# Redesigning a minibinder against an archaeal protein

The target is a pyridoxamine 5'-phosphate oxidase N-terminal domain-containing protein from Archaea.

Target sequence: MKIVHASPGFGSKLTEEQAIDFLSNSKLNLLLGTIDDKGEPNVHPVWYLYDNGKLYVETSKTAKKAANIKIRNSIYFCIDDEKMPYKGVRGKGIAKISDDVNANIPIAEKIMIKYTGNLENEVAKFLMDGVKKGLSVILEITPKYLATWDHSTGFTEP

Starting binder sequence: MLSDDDYAEMLEDLLPEIDQLLEDEGNISEKEEMFAEFTEEIMGSDMSAEEKLRALQAAAKNVF

Structure prediction before any mutation:
């Protein structure tokens, strides 16, 4: 995975191990950038799963973000920890859409467990019912690179 | 930190917006019909105002 410094001159970039750890453990929203049918940017806060170099997002098959990706599969992602010291990951990617219910169920379950703690709560039940009924899709995002920042080192005193 | 009254006010403001989205979409999808039913069940539950707000916001961002 290509990792670059998002803010050269201040702080540091994440190492590959630190980037994987951040992406795997963050319960922050992923801010998903898409391009609509007028060629204009849209930004969607979503839940995500990072696994084996890819980002996965579950959403309604009729949601605006899914419609946009069907037209143009180029996306942008950003996961930004606003608590000081600031850190995060952003970059360009390519999205594929999966409507394969059987393949999508285990991915969606992992996302619900990550963000809600279990599959027994009302939010997870609602979302999983939609997945099992074929009303949702999985967006499989392949990052082109990771632009990273970690501002904890920018304020260190001797 | 927001109070329970703050969350209750946010929830009270959210419900008309949900109603507007469901009316303004033209043909309502099956997922939007499920969301309408989910909204009624959440609002009728004994969850706190904060829990209700977070549940409806999480579901809405998935649906719309």
């Amino acid at each position: 995975m290509k990792i670059v410094h998002a803010s050269p001159g201040f702080g540091s970039k994440l190492t590959e191990e630190q980037a994987i750890d951040f992406l795997s453990n963050s319960k922050l929203n992923l801010l998903l950038g898409t391009i609509d049918d007028k060629g204009e940017p849209n930004v969607h806060p979503v839940w995500y799963l990072y696994d084996n170099g890819k980002l996965y997002v579950e959403t309604s098959k009729t949601a605006k973000k899914a419609a946009n990706i069907k037209i143009r599969n180029s996306i942008y992602f950003c996961i930004d920890d606003e608590k000081m010291p600031y850190k995060g990951v952003r970059g360009k990617g390519i999205a594929k859409i999966s409507d394969d219910v059987n393949a999508n169920i285990p991915i969606a379950e992992k996302i619900m467990i990550k963000y809600t703690g279990n599959l027994e709560n009302e939010v997870a039940k609602f979302l999983m019912d939609g997945v099992k009924k074929g009303l949702s899709v999985i967006l499989e995002i392949t990052p082109k690179y990771l632009a990273t920042w970690d501002h904890s080192t920018g304020f260190t005193e001797p | 930190m927001l109070s329970d009254d703050d969350y209750a006010e946010m929830l009270e403001d959210l419900l008309p917006e949900i109603d507007q989205l469901l009316e303004d979409e033209g043909n309502i999808s099956e997922k939007e019909e499920m969301f309408a039913e989910f909204t009624e069940e959440i609002m009728g539950s004994d969850m706190s105002a904060e829990e209700k707000l977070r549940a409806l916001q999480a579901a809405a961002k998935n649906v719309f």

All structures and binding effects described here are computed predictions, not measurements.

1. The first variant changes binder Asn62 to His. The asparagine hydrogen-bonds with target Glu58, Thr59 and Ser60 and rests against Leu127. With this replacement, the binder is predicted to bind far less tightly than the starting design. No reliable bound structure emerges, but the ring may fit this closely surrounded site poorly.

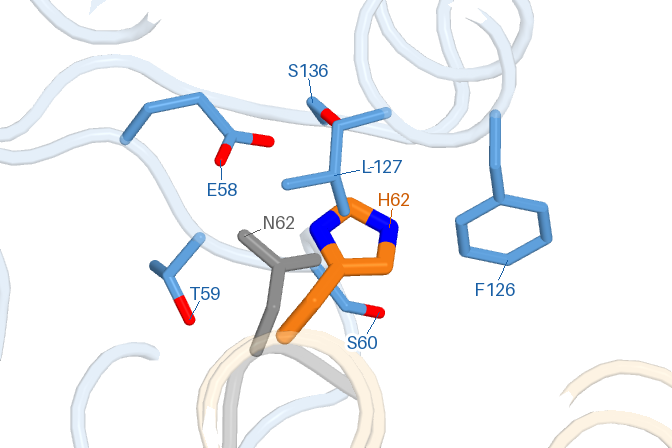
Binder Asn62 (gray) to His (orange), with target residues in blue, including Glu58, Thr59, Ser60 and Leu127. Throughout, dashed lines are the polar contacts of just the one model drawn; a bond that most other predictions lack is treated as absent in the text.

2. Binder Met34 to Tyr, Ala58 to Tyr and Lys61 to Asn come together. On the target, the methionine touches Phe126 and Asp129, the alanine touches Trp47, and the lysine hydrogen-bonds with Asn29 and Lys65. In simulations, this variant binds much less favorably than the working design, still the starting sequence. Its placement is uncertain, though two added rings could crowd the interface.

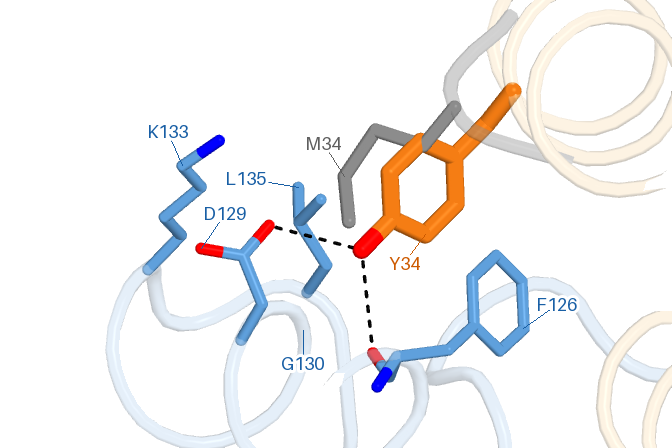
Binder Met34 to Tyr, with target Phe126, Asp129 and Leu135.

3. Binder Met34 to His alone alters the residue lying against target Phe126 and Asp129. This replacement is predicted to compromise binding. The new contacts cannot be read reliably, but a polar ring may suit the spot less than flexible, hydrophobic methionine.

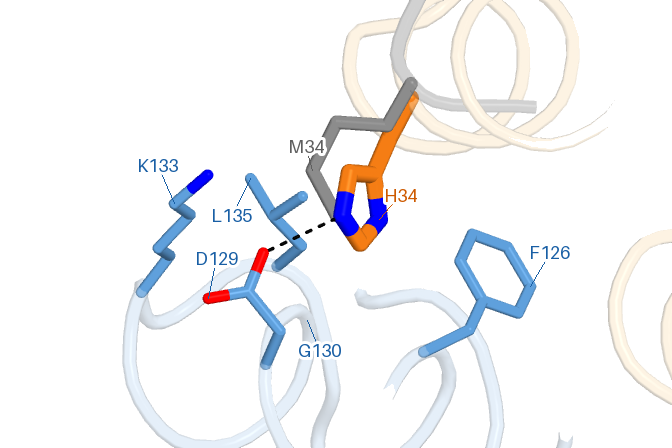
Binder Met34 to His, with target Phe126, Asp129 and Leu135.

4. This variant combines binder Asp4 to Glu, Lys61 to Met and Asn62 to Gln. Asp4 has no lasting contact, while the other two side chains hydrogen-bond with target Asn29 and Glu58, respectively. The variant is predicted to bind worse. It has no dependable bound structure, so lost hydrogen bonds are only a possible cause.

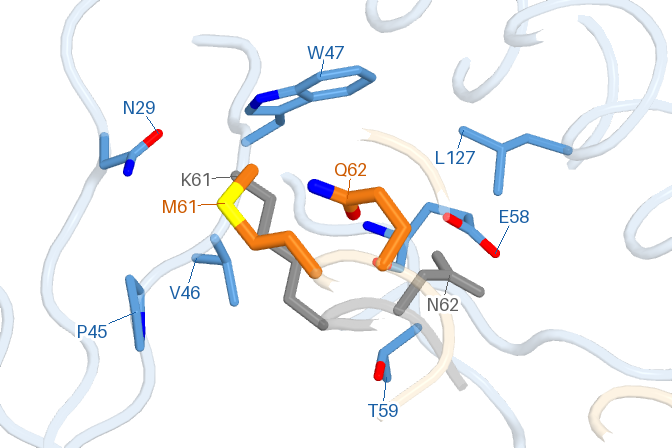
Binder Asn62 to Gln and Lys61 to Met, with target Asn29, Pro45 and Glu58.

5. Next come binder Phe35 to Tyr, Asn62 to Leu and Phe64 to Leu. The old residues respectively touch target Phe126, hydrogen-bond along Glu58 through Ser60, and graze Ala63 and Lys64. As a result of these replacements, much predicted affinity is lost. With the binder's position unresolved, no single change can be blamed.

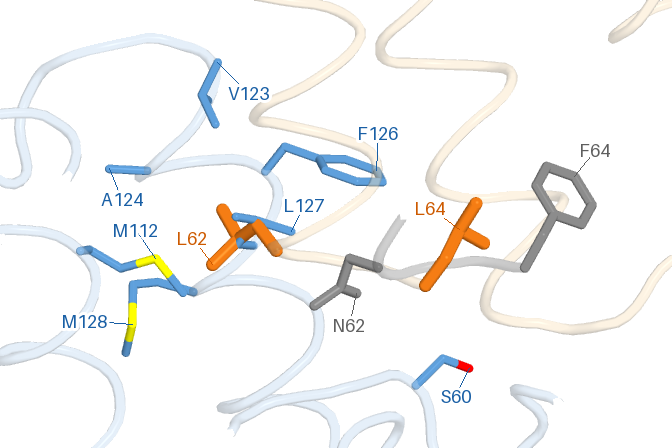
Binder Asn62 to Leu and Phe64 to Leu, overlaid on the earlier design's pose, with target Ser60, Phe126 and Leu127.

6. Binder Lys31 to Ala accompanies Ala58 to Gly and Ala59 to Leu. The lysine lies across target Phe126, Gly130 and Leu135 and hydrogen-bonds with Ser136, while the alanines meet Trp47 and Phe126. In the presence of these changes, modelled binding is greatly diminished. No clear arrangement emerges, but trimming two side chains while enlarging another could leave both gaps and crowding.

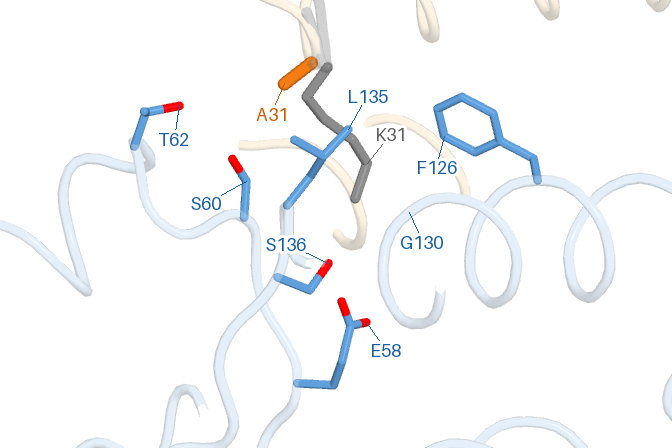
Binder Lys31 to Ala, overlaid on the earlier design's pose, with target Phe126, Leu135 and Ser136.

7. Binder Met34 to Ser, Ala58 to Met and Ala59 to Leu alter residues that together cover target Phe126, Asp129 and Trp47. With them, the binder is expected to bind far less tightly. Its contacts are uncertain, though serine probably offers less packing surface than methionine.

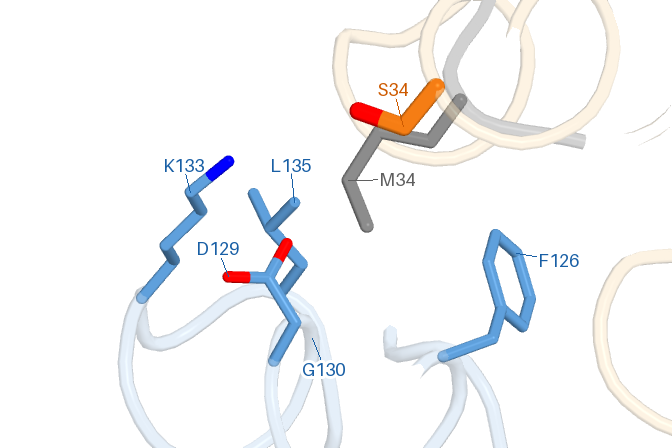
Binder Met34 to Ser, with target Phe126, Asp129 and Leu135.

8. Here the replacements are binder Met34 to Leu, Ala55 to Leu and Ala59 to Phe. Met34 and Ala59 both touch target Phe126, and Ala55 just reaches target Val123. In simulations, the variant binds much less favorably than the working design. The structure is too uncertain to show why, but hydrophobic bulk alone seems insufficient.

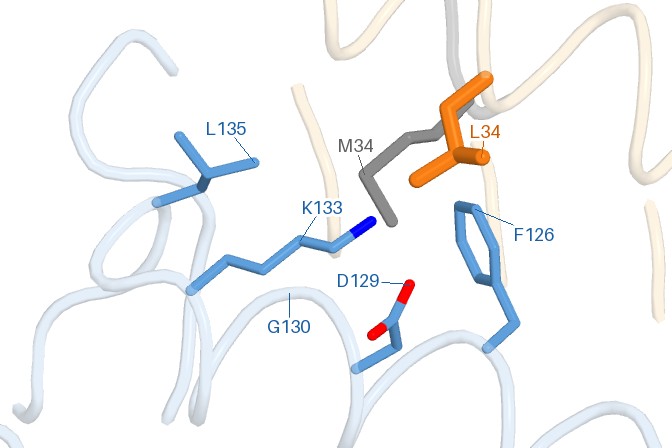
Binder Met34 to Leu, overlaid on the earlier design's pose, with target Phe126, Asp129 and Leu135.

9. Binder Lys61 to Met now appears alone. The lysine hydrogen-bonds with target Asn29 and has a backbone hydrogen bond with Lys65. The replacement is predicted to boost binding, giving a new working design. Methionine keeps the backbone bond and settles against target Pro45 and Val46, a nonpolar patch that probably prefers an uncharged partner. This points to Asn62 to Gln as the likely liability in variant 4.

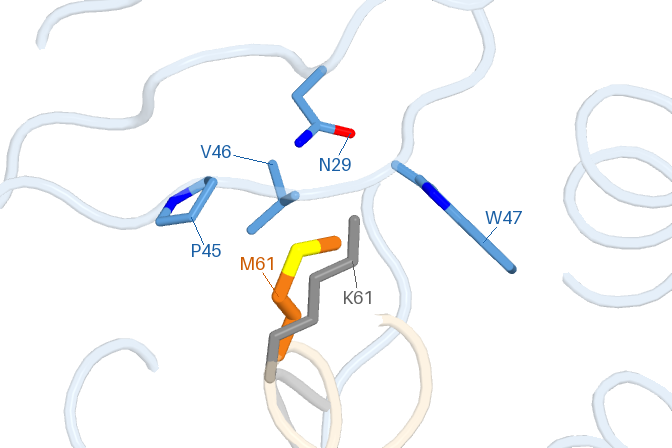
Binder Lys61 to Met, with target Asn29, Pro45, Val46 and Trp47.

10. Binder Lys31 to Tyr joins Ala59 to Val and Asn62 to Val. The lysine and alanine both touch target Phe126, and the asparagine hydrogen-bonds along Glu58 through Ser60. The variant is predicted to bind better, and all three replacements carry forward. Tyr31 trades the bond with target Ser136 for packing against Ser60, and Val59 reaches target Val123 and Leu127 as well as Phe126. Val62 gives up hydrogen bonding with target Glu58 but packs there, retaining the backbone bonds with Thr59 and Ser60. Nearby, binder Met34 shifts from target Asp129 to Leu135, and binder Phe35 and Phe38 lose some packing. Compact valines may fill the site without crowding it, although no replacement is isolated.

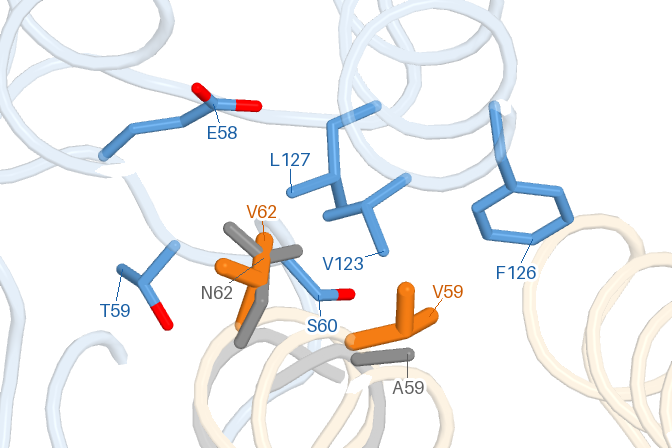
Binder Asn62 to Val and Ala59 to Val, with target Glu58, Val123, Phe126 and Leu127.

11. This variant pairs binder Ala55 to Leu with Val62 to Phe. The alanine skims target Val123, and the valine sits against Glu58, Thr59 and Leu127. As a result of the pair, a large amount of computed affinity is lost. Leu55 packs against target Val123 and Phe62 reaches target Trp47 and Met112, but binder Val59 loses target Leu127. The extra bulk may disturb a close fit.

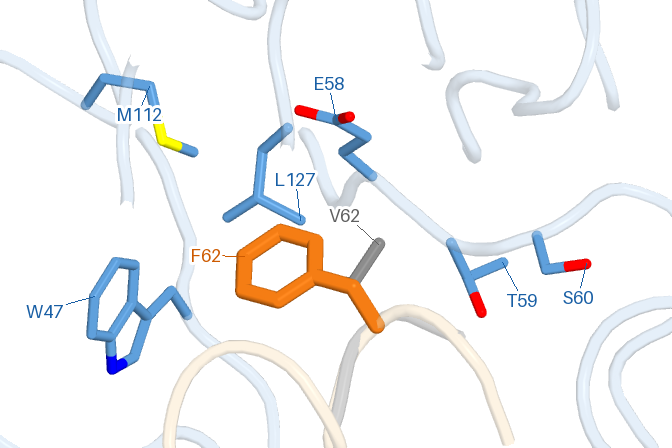
Binder Val62 to Phe, with target Trp47, Glu58, Met112 and Leu127.

12. Binder Pro16 to Ala comes with Ser29 to Asp. The proline, in the first helix, has no persistent contact, while the loop serine brushes target Thr62. In the presence of both replacements, predicted binding is enhanced, and both enter the working design. Asp29 hydrogen-bonds with target Thr62, and Ala16 stays off the interface. The new bond could help, as could removing a helix-disrupting proline.

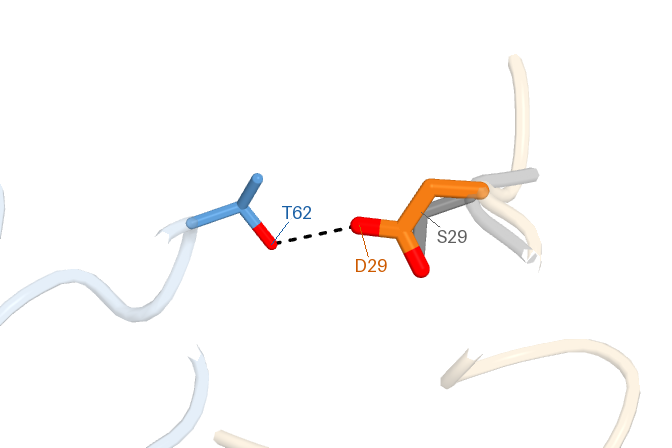
Binder Ser29 to Asp, with target Thr62.

13. Binder Gln57 to Lys changes a third-helix residue with no regular target partner. With it, the binder is predicted to bind about as tightly, and the working design stands. Lysine finds no partner either, which probably explains the result.

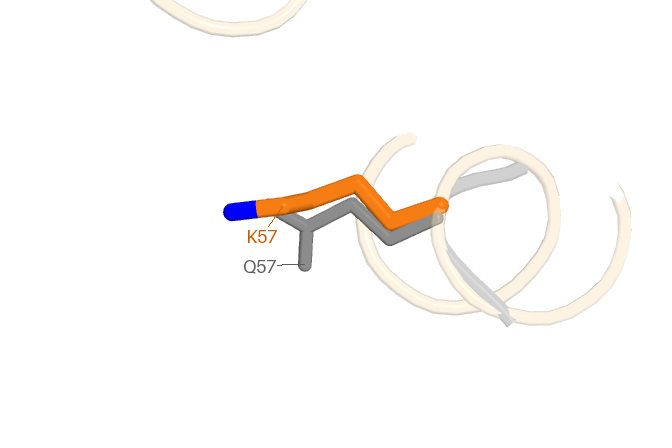
Binder Gln57 to Lys, with no target residue near enough to show.

14. The replacements are binder Asp5 to Glu, Tyr31 to Leu and Val62 to His. The aspartate is off the interface, the tyrosine covers target Ser60, Phe126, Gly130 and Leu135, and the valine meets Glu58, Thr59 and Leu127. In simulations, this variant binds far less favorably than the working design. His62 restores hydrogen bonds with target Glu58 and reaches Trp47, but Leu31 misses target Gly130, and binder Met34 leaves target Leu135. The new bonds apparently cannot offset a poorer fit.

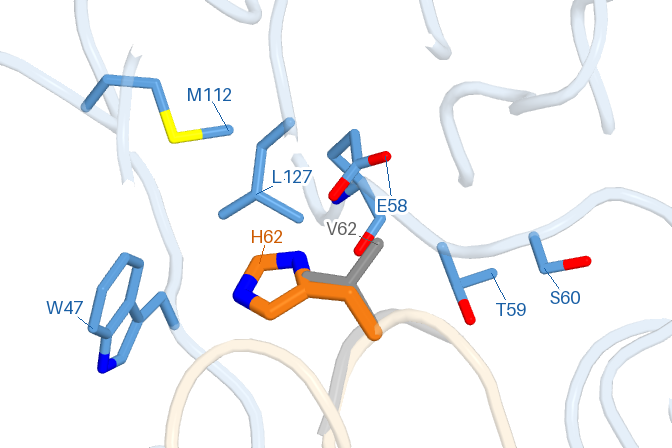
Binder Val62 to His, with target Trp47, Glu58 and Leu127.

15. Binder Ser3 to Thr and Glu41 to Lys alter residues without consistent target contacts in the working design. The pair is predicted to be neutral and is not kept. Lys41 forms a salt bridge with target Glu122, perhaps worth little because water competes for both charges.

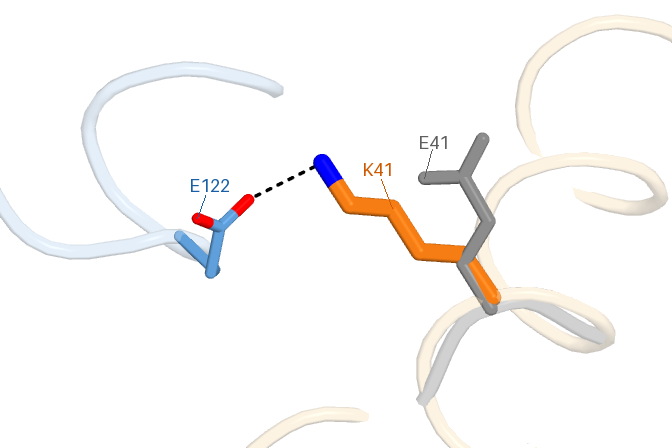
Binder Glu41 to Lys, with target Glu122.

16. Binder Ala58 to Leu changes the residue facing target Trp47. The variant is predicted to bind far worse. Leucine still touches the tryptophan, and small contact gains elsewhere do not explain the loss. There may be comfortable room for only a small side chain.

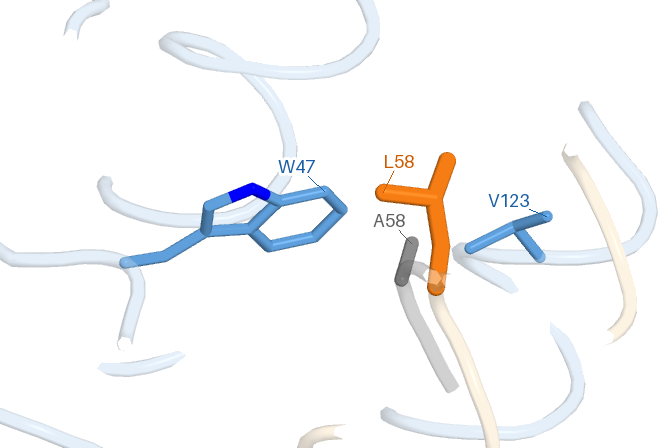
Binder Ala58 to Leu, with target Trp47 and Val123.

17. Binder Tyr31 to Leu and Val62 to His return, now with Gly44 to Lys. The tyrosine covers the patch around target Gly130, the valine lies against Glu58, Thr59 and Leu127, and the glycine has no lasting contact. As a result of these changes, modelled affinity falls steeply. His62 again hydrogen-bonds with target Glu58, while binder positions 31, 34 and 59 each lose some packing. The echo of variant 14 implicates the shared pair without separating its members.

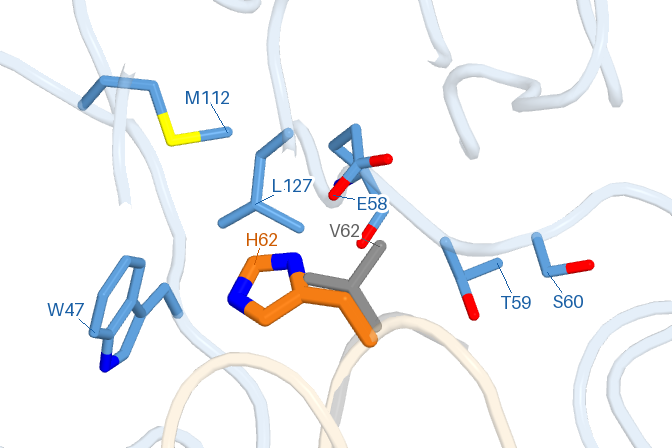
Binder Val62 to His, with target Trp47, Glu58 and Leu127.

18. Binder Thr39 to Val, Glu41 to Lys and Leu53 to Tyr all replace residues lacking stable target contacts. In their presence, predicted binding is enhanced, and all three are kept. Only Lys41 engages the target, through a salt bridge with Glu122. That bridge brings no clear gain in variant 15, so the other replacements may contribute indirectly, in a way the contacts do not reveal.

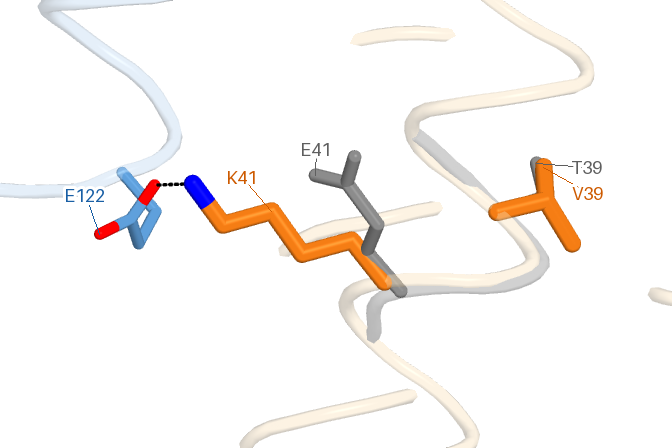
Binder Glu41 to Lys and Thr39 to Val, with target Glu122.

Variant 18 is the best design overall, with a confidently modelled interface and far better predicted binding than the start. It carries Pro16 to Ala, Ser29 to Asp, Lys31 to Tyr, Thr39 to Val, Glu41 to Lys, Leu53 to Tyr, Ala59 to Val, Lys61 to Met and Asn62 to Val.

Final binder sequence: MLSDDDYAEMLEDLLAEIDQLLEDEGNIDEYEEMFAEFVEKIMGSDMSAEEKYRALQAVAMVVF

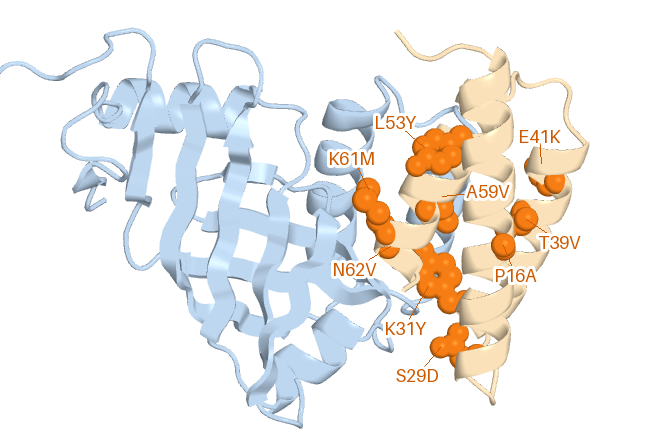
The final complex, with the target pale blue, the binder pale orange and side chains that differ from the start as orange spheres.

Against this target, the predictions favor closely fitted hydrophobic packing from two helices. On the binder's second helix, aromatic Tyr31, Phe35 and Phe38 and flexible Met34 gather around target Phe126. On the third, they favor a small Ala58 against target Trp47, compact Val59 and Val62 against target Leu127, and a long, uncharged Met61 beside target Pro45. Backbone hydrogen bonds with target Thr59, Ser60 and Lys65 persist, while binder Asp29 and Lys41 offer polar partners to target Thr62 and Glu122, though neither has a demonstrated benefit alone.

The predictions argue against histidine at binder position 34 and leucine at 58. Variants with large residues at 59 or rings at 62 also consistently fare poorly, mostly in combination with other changes. At these positions, side-chain size and shape appear to matter more than an extra contact or hydrogen bond.